# Shaping a helical minibinder against a two-sector ATPase

The site on this target, an H(+)-transporting two-sector ATPase, mixes greasy side chains with polar groups across helices and loops. Covering nonpolar surface is favorable, but a polar group stripped of water needs a new partner. How can a 67-residue minibinder meet both demands?

Target sequence: MDPNIIGAEHYNVARGVQKILQDCKSLQDIIAILGMDELSEEDKLTVARARKIQRFLSQPFQVAEVFTGHAGKLVPLEETIKGFSKILQGEYDHLPEVAFYMVGPIEEVAAKAETLAKS

Starting binder: SRLMRLVRRLKRAQEATHEGSYDRFADILDEFDSSDEILEALDEIIREQGLAASRLRFAVSVYLVNQ

Predicted structure:
């Protein structure tokens, strides 16, 4: 994949996401044997961020189904890239993983987290 | 169209597991001569259709970054 075609920010964020997902995958064997409590705080943070990224990557199949009667959340690619970058940087470390599921732009995560706290 | 079929196949591969199984992309993407052509085609679909496919487009980028 050529960063000159997709842009440097796009390439760097994609590479960062790939790395954190790979790091999390490597840690899963340790977690399965020894449990989460045996991870360093840095590794716990890596796992937590990776889980949030996985949720945010899983743009809901409902968005495709929404073409039948509902417009999905139309998020420009640039905003999607910035959202992943913010997760990698730790801007959302304080929010629950479930808040990243089935949202539009990254800004909706905070609103969803507030809604979930009230229910 | 052929491009819409590509998007549907990629979305199904992405959603086949909740753990973000990017390995399923390999079979689909191997049908093309260049990964950059795939990304350009997805960009065109997003621009024309207004699809909420930017996460899928980015997910393909994550898969391709080491290819």
């Amino acid at each position: 994949m050529d960063p000159n075609i997709i842009g440097a920010e796009h390439y760097n964020v994609a590479r960062g996401v790939q790395k954190i997902l790979q790091d999390c995958k490597s840690l899963q064997d340790i977690i399965a044997i020894l449990g989460m409590d045996e991870l360093s705080e840095e590794d716990k943070l890596t796992v937590a961020r990776a889980r949030k990224i996985q949720r945010f990557l899983s743009q809901p199949f409902q968005v495709a189904e929404v073409f039948t009667g509902h417009a999905g959340k139309l998020v420009p690619l640039e905003e999607t890239i910035k959202g992943f970058s913010k997760i990698l940087q730790g801007e959302y470390d304080h929010l629950p993983e479930v808040a990243f599921y089935m949202v539009g732009p990254i800004e909706e995560v905070a609103a969803k987290a507030e809604t979930l706290a009230k229910s | 169209s052929r491009l819409m079929r590509l998007v549907r196949r990629l979305k199904r591969a992405q959603e086949a597991t909740h753990e973000g199984s990017y390995d399923r992309f390999a079979d689909i993407l191997d049908e093309f001569d260049s990964s950059d052509e795939i990304l350009e085609a997805l960009d065109e679909i997003i621009r024309e259709q207004g699809l909420a496919a930017s996460r899928l487009r980015f997910a393909v980028s994550v898969y391709l970054v080491n290819q």

All structures and changes in binding here come from computation, not from experiment. Each trial is compared with the reference, the best design so far. Initially that is the starting binder, which has no reliably predicted placement on the target.

## A52G, S54I, L56V and S61P

What do these four substitutions in binder helix 4 do? The variant underperforms in silico. Glycine and proline tend to destabilize helices, which may contribute, but neither design docks reliably enough for contacts to explain it.

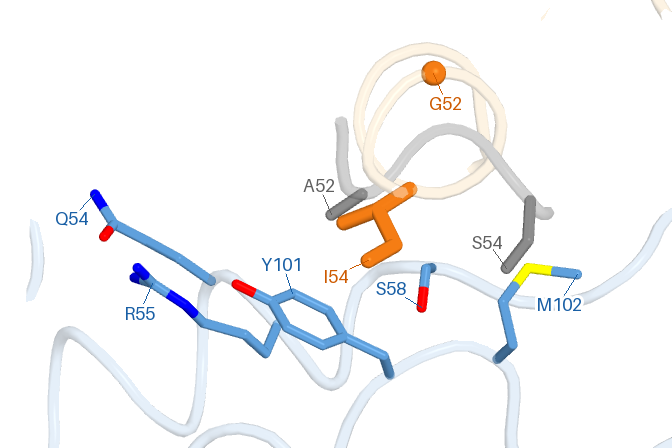
S54I and A52G near target Gln54, Arg55 and Tyr101, with the old binder overlaid on the new pose, old side chains gray, new ones orange and target residues blue. Here and below, any dashes link polar atoms that lie close in one sampled model; the text counts only contacts that most of the models share.

## K11R

Does it matter which base occupies position 11 in helix 1? K11R ranks about level with the reference. The positive charge is preserved, and the binder's placement remains uncertain.

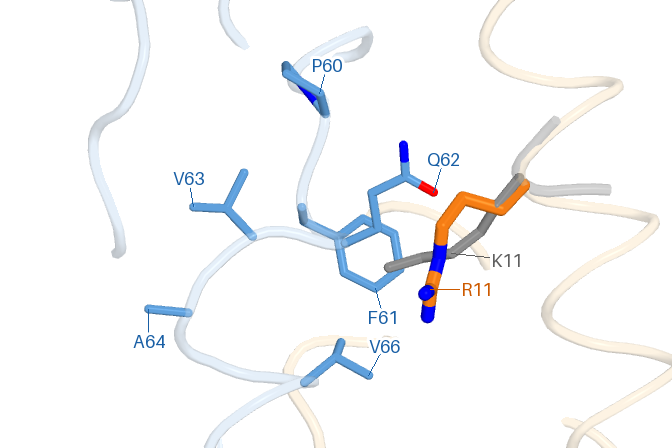
K11R with target Pro60, Phe61 and Gln62.

## K11F

What about an aromatic ring there? K11F leaves predicted binding essentially unchanged. Trading charge for nonpolar bulk yields no dependable pose, suggesting that this position alone settles little.

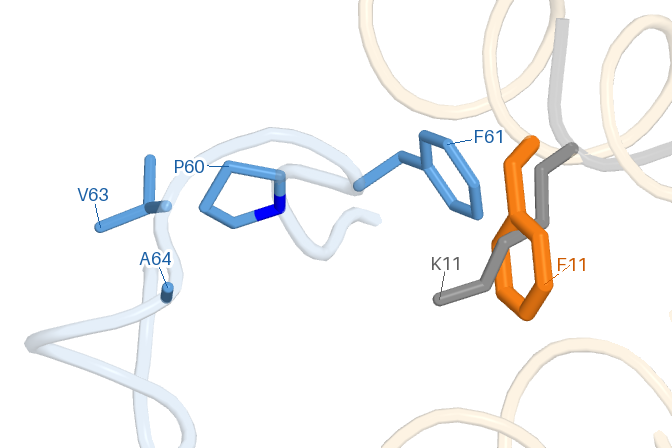
K11F with target Pro60, Phe61 and Val63.

## K11I, D43M, G50I and R57T

What follows from changing helices 1, 3 and 4, along with the loop at position 50? The design scores below the reference. It sheds three charges and a flexible glycine, but with docking unresolved, the cause is unclear.

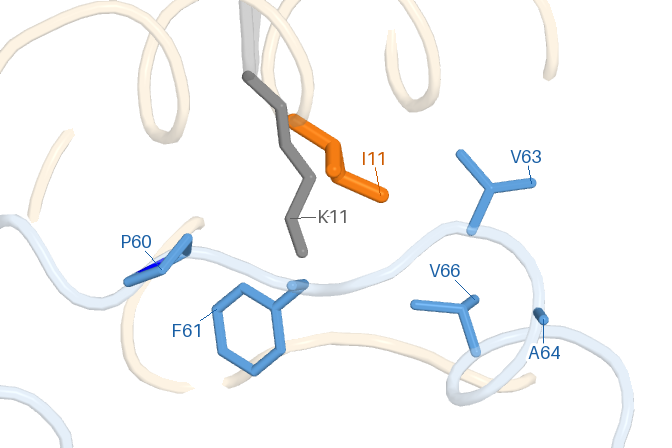
K11I with target Pro60, Phe61 and Val66.

## Q14N, R57K, F58Y and N66G

How does this set, spanning helix 1, helix 4 and the tail, compare? It ranks lower. Most of the substitutions are chemically modest, and there is no trustworthy interface to explain the decline.

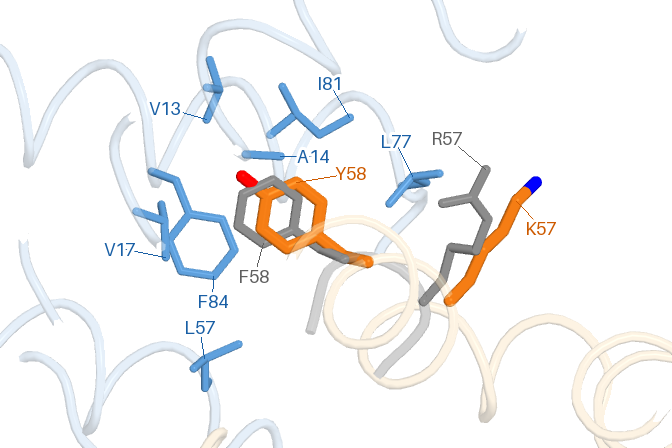
F58Y and R57K with target Val13, Leu77 and Phe84.

## A52K, R55H, S61V and V62W

What happens when helix 4 takes these side chains? Predicted binding is weaker. The set moves a positive charge and adds bulk, but the pose is too uncertain to implicate either.

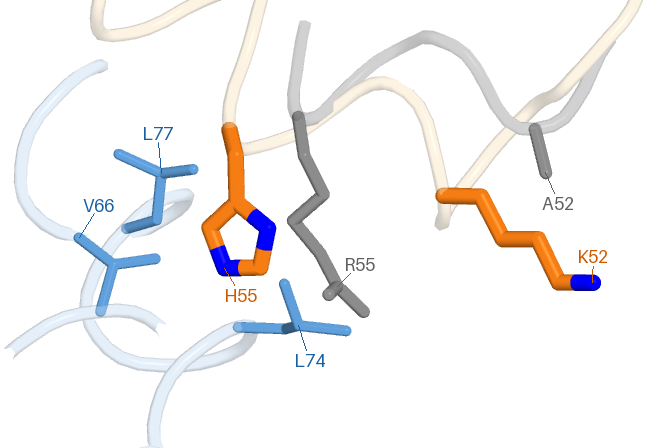
R55H and A52K near target Val66, Leu74 and Leu77, with the old binder overlaid on the new pose.

## L51F

Is a ring different from leucine at the start of helix 4? L51F scores about the same as the reference. Both residues are hydrophobic, and neither gives a well-defined complex.

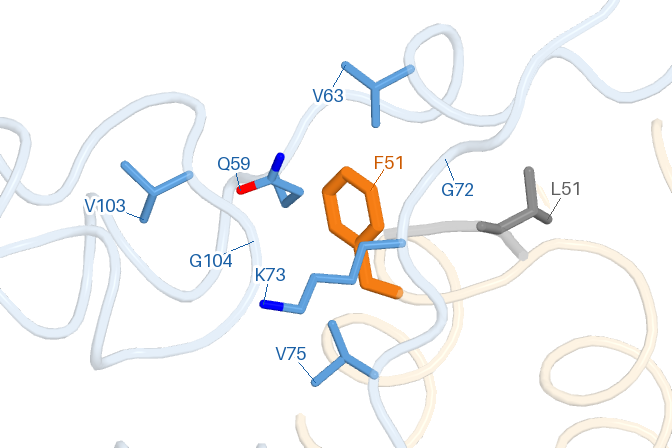
L51F near target Gln59, Val75 and Val103, with the old binder overlaid on the new pose.

## V62K

What does a charge do late in helix 4? V62K underperforms the reference in silico. This isolated substitution favors valine over lysine, though no credible contacts show why. The starting binder remains the reference.

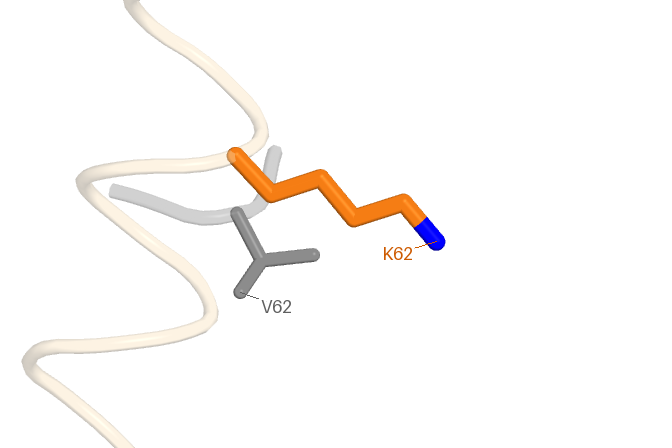
V62K, with the old binder overlaid on the new pose and no target residue close enough to draw.

## R55K

How do the two bases compare at position 55 in helix 4? R55K scores far above the reference and replaces it.

A well-defined pose now appears. Binder Lys55 hydrogen-bonds to the backbone of target Phe56, Ser58, Val103 and Gly104 and lies against target Phe56, Leu57 and Gln59. Its own backbone also bonds to target Gln59. Backbone carbonyls are natural partners for a positive group on a long stalk, although that does not explain why arginine gives no clear pose in the starting binder.

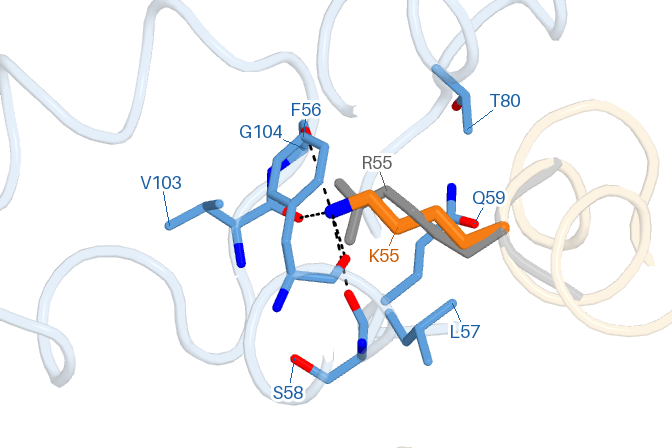
R55K with target Phe56, Ser58, Val103 and Gly104.

## K11R, H18N, K55R and R57E

What if arginine returns at 55, alongside two substitutions in helix 1 and another in helix 4? The combination outperforms the reference in silico, and all four are carried forward.

Binder Arg55 keeps the lysine's contacts and adds packing and a hydrogen bond with target Thr80, plausibly because its guanidinium group reaches farther. Binder Asn18, like the histidine before it, touches target Ser58, Phe61 and Met102 and hydrogen-bonds with target Gln59 and Tyr101. Binder Glu57 rests on target Leu77 as arginine did, while position 11 still has no consistent partner.

Elsewhere, binder Ser54 gains contact with target Leu77, binder Leu51 stops packing against target Val75, and binder Asp23 loses its salt bridge to target Lys25. No single substitution can take the credit. Since the starting binder also has Arg55, its value seems to depend on the surrounding sequence.

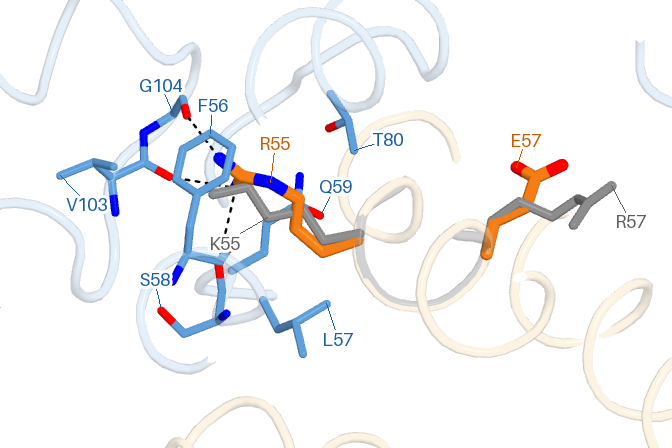
K55R and R57E with target Phe56, Gln59, Thr80 and Gly104.

## Q14E, A53L, V62S and N66S

How does the interface respond to these changes in helix 1, helix 4 and the tail? Predicted binding is far weaker.

Binder Ser62 gains hydrogen bonds to target Ala14 and Gln18 but gives up valine's packing against target Val17. Binder Ser66 loses asparagine's hydrogen bond to target Gln18. Binder Glu14 still touches target Phe61, and binder Leu53 meets target Gln59 more fully than alanine did. Farther away, binder Leu51 loses its backbone hydrogen bonds to target Gln59 and Val75. The new bonds may be poor compensation for the lost packing and backbone pairing.

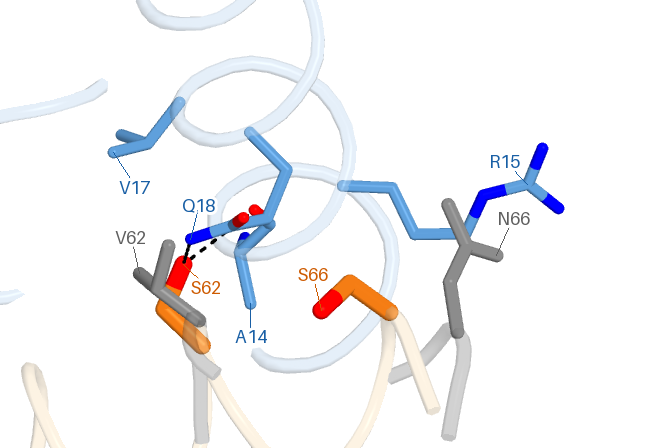
V62S and N66S with target Ala14, Val17 and Gln18.

## G20Y, E57I, V62A and L64F

What comes of a loop tyrosine and three substitutions in helix 4? The variant ranks far lower, and its placement becomes uncertain.

In the reference, binder Gly20 only grazes target Gln54, binder Glu57 touches target Leu77, and binder Leu64 touches target Met1. Binder Val62 covers target Ala14, Val17 and Gln18. Alanine may underfill that patch, or tyrosine may strain the loop, but the effects cannot be separated.

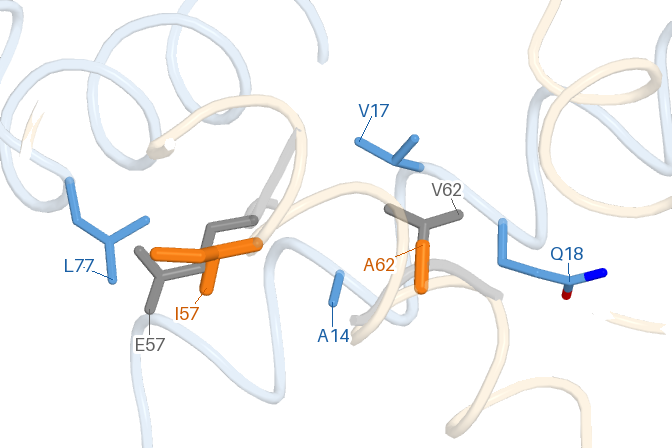
V62A and E57I with target Ala14, Val17, Gln18 and Leu77.

## T17V, Q49R, R55P and V65L

What do these substitutions across helices 1, 3 and 4 bring? The design scores far below the reference.

Binder Pro55 retains only packing against target Gln59, losing all of arginine's hydrogen bonds. Proline has no donor and also disrupts helices, making it the likeliest cause, though it is not isolated. Binder Val17 keeps threonine's contact with target Leu57, while binder Leu65 loses valine's contact with target Gln18. Binder Asn18 and Tyr22 also lose packing. A new hydrogen bond from binder Arg49 to the backbone of target Gln62, and the restored salt bridge from binder Asp23, apparently cannot compensate.

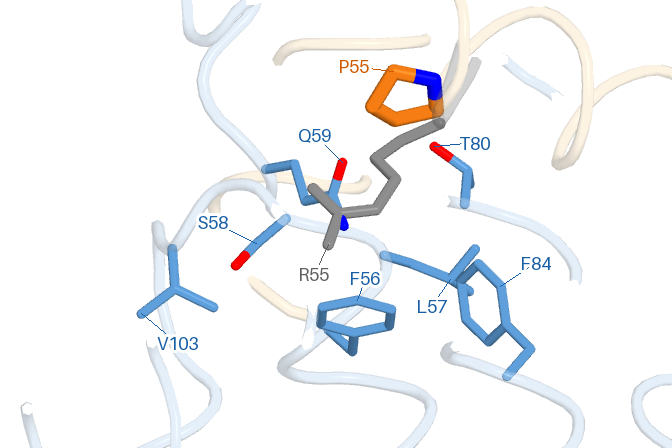
R55P with target Phe56, Gln59, Thr80 and Val103.

## Q49L, A52L, F58K and V62I

How does this set in helices 3 and 4 fare? It underperforms by a wide margin in silico, with no reliable pose.

In the reference, binder Phe58 sits among target His10, Val13, Ala14, Val17, Thr80, Ile81 and Phe84. Putting lysine into that largely nonpolar pocket is probably costly. Larger residues might also disturb binder Ala52's backbone bond to target Gln59 or binder Val62's packing. Binder Gln49 has no regular partner to lose.

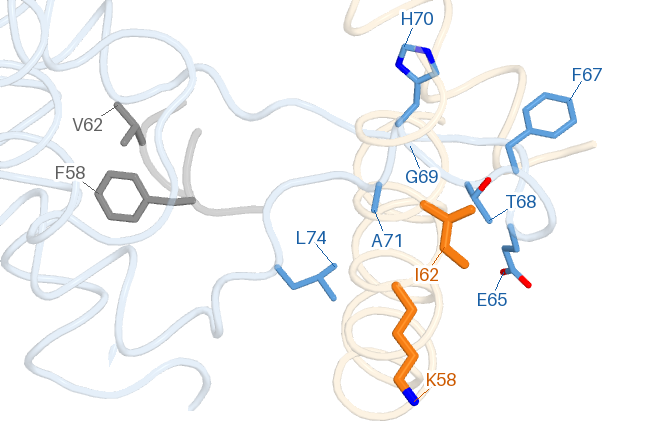
F58K and V62I near target Glu65, Phe67 and Leu74, with the variant overlaid on the reference pose.

## Q14A, L51V, F58Y and V65A

What is the effect of three smaller side chains and an added hydroxyl, in helices 1 and 4? The variant ranks far lower and no longer docks convincingly.

The substitutions shorten binder Gln14 against target Phe61, binder Leu51 against target Leu74 and Pro76, and binder Val65 against target Met1, Tyr11, Ala14, Arg15 and Gln18. Reduced packing may matter, as may a hydroxyl in the pocket around binder Phe58.

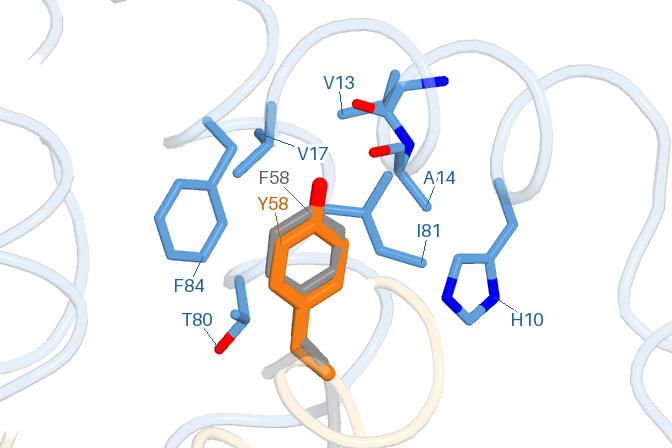
F58Y with target Val13, Val17, Ile81 and Phe84.

## G20A, E57S, F58Y and L64H

How does the same tyrosine fare with different companions in the loop and helix 4? Predicted binding is much weaker, and the pose is indeterminate.

Binder Ser57 and His64 alter the residues that met target Leu77 and Met1, while binder Ala20 restricts the loop. Every variant containing F58Y ranks lower, consistent with a pocket that disfavors a buried hydroxyl, but F58Y is never tested alone.

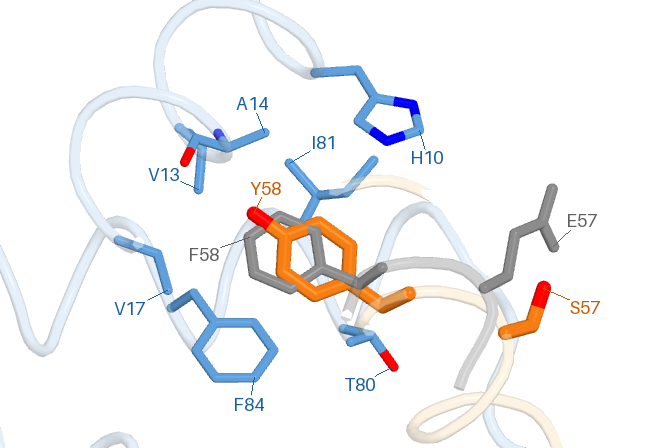
F58Y and E57S with target His10, Val13, Ile81 and Phe84.

## What the target asks of a binder

The best design comes from trial 10 and ranks far above the start, with a confidently modelled interface. Because position 55 returns to arginine, its net substitutions are K11R, H18N and R57E.

Final binder: SRLMRLVRRLRRAQEATNEGSYDRFADILDEFDSSDEILEALDEIIREQGLAASRLEFAVSVYLVNQ

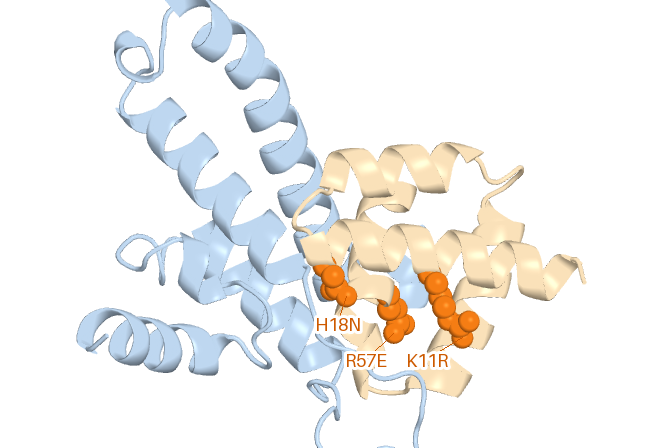
The whole final complex, with the target pale blue, the binder pale orange and side chains that differ from the start as orange spheres.

The predictions favor an interface carried mainly by binder helix 4. Position 55 calls for a long, positive donor that reaches the backbone of target Phe56, Ser58, Val103 and Gly104: lysine or, in a suitable sequence, arginine. Phenylalanine at 58 fills the pocket by target Val13, Ile81 and Phe84, and valines at 62 and 65 cover the target helix around Ala14 and Gln18.

Polar contacts complete the modelled fit. Binder Leu51, Ala52 and Ser54 hydrogen-bond along the target loops bearing Gln59 and Val75, binder Asn18 engages target Gln59 and Tyr101, and binder Asn66 meets target Gln18.

The predictions argue against proline at 55, charge or a hydroxyl at 58, and small or charged residues at 62. Most of these warnings rest on grouped substitutions, so they apply more firmly to the combinations than to any one residue.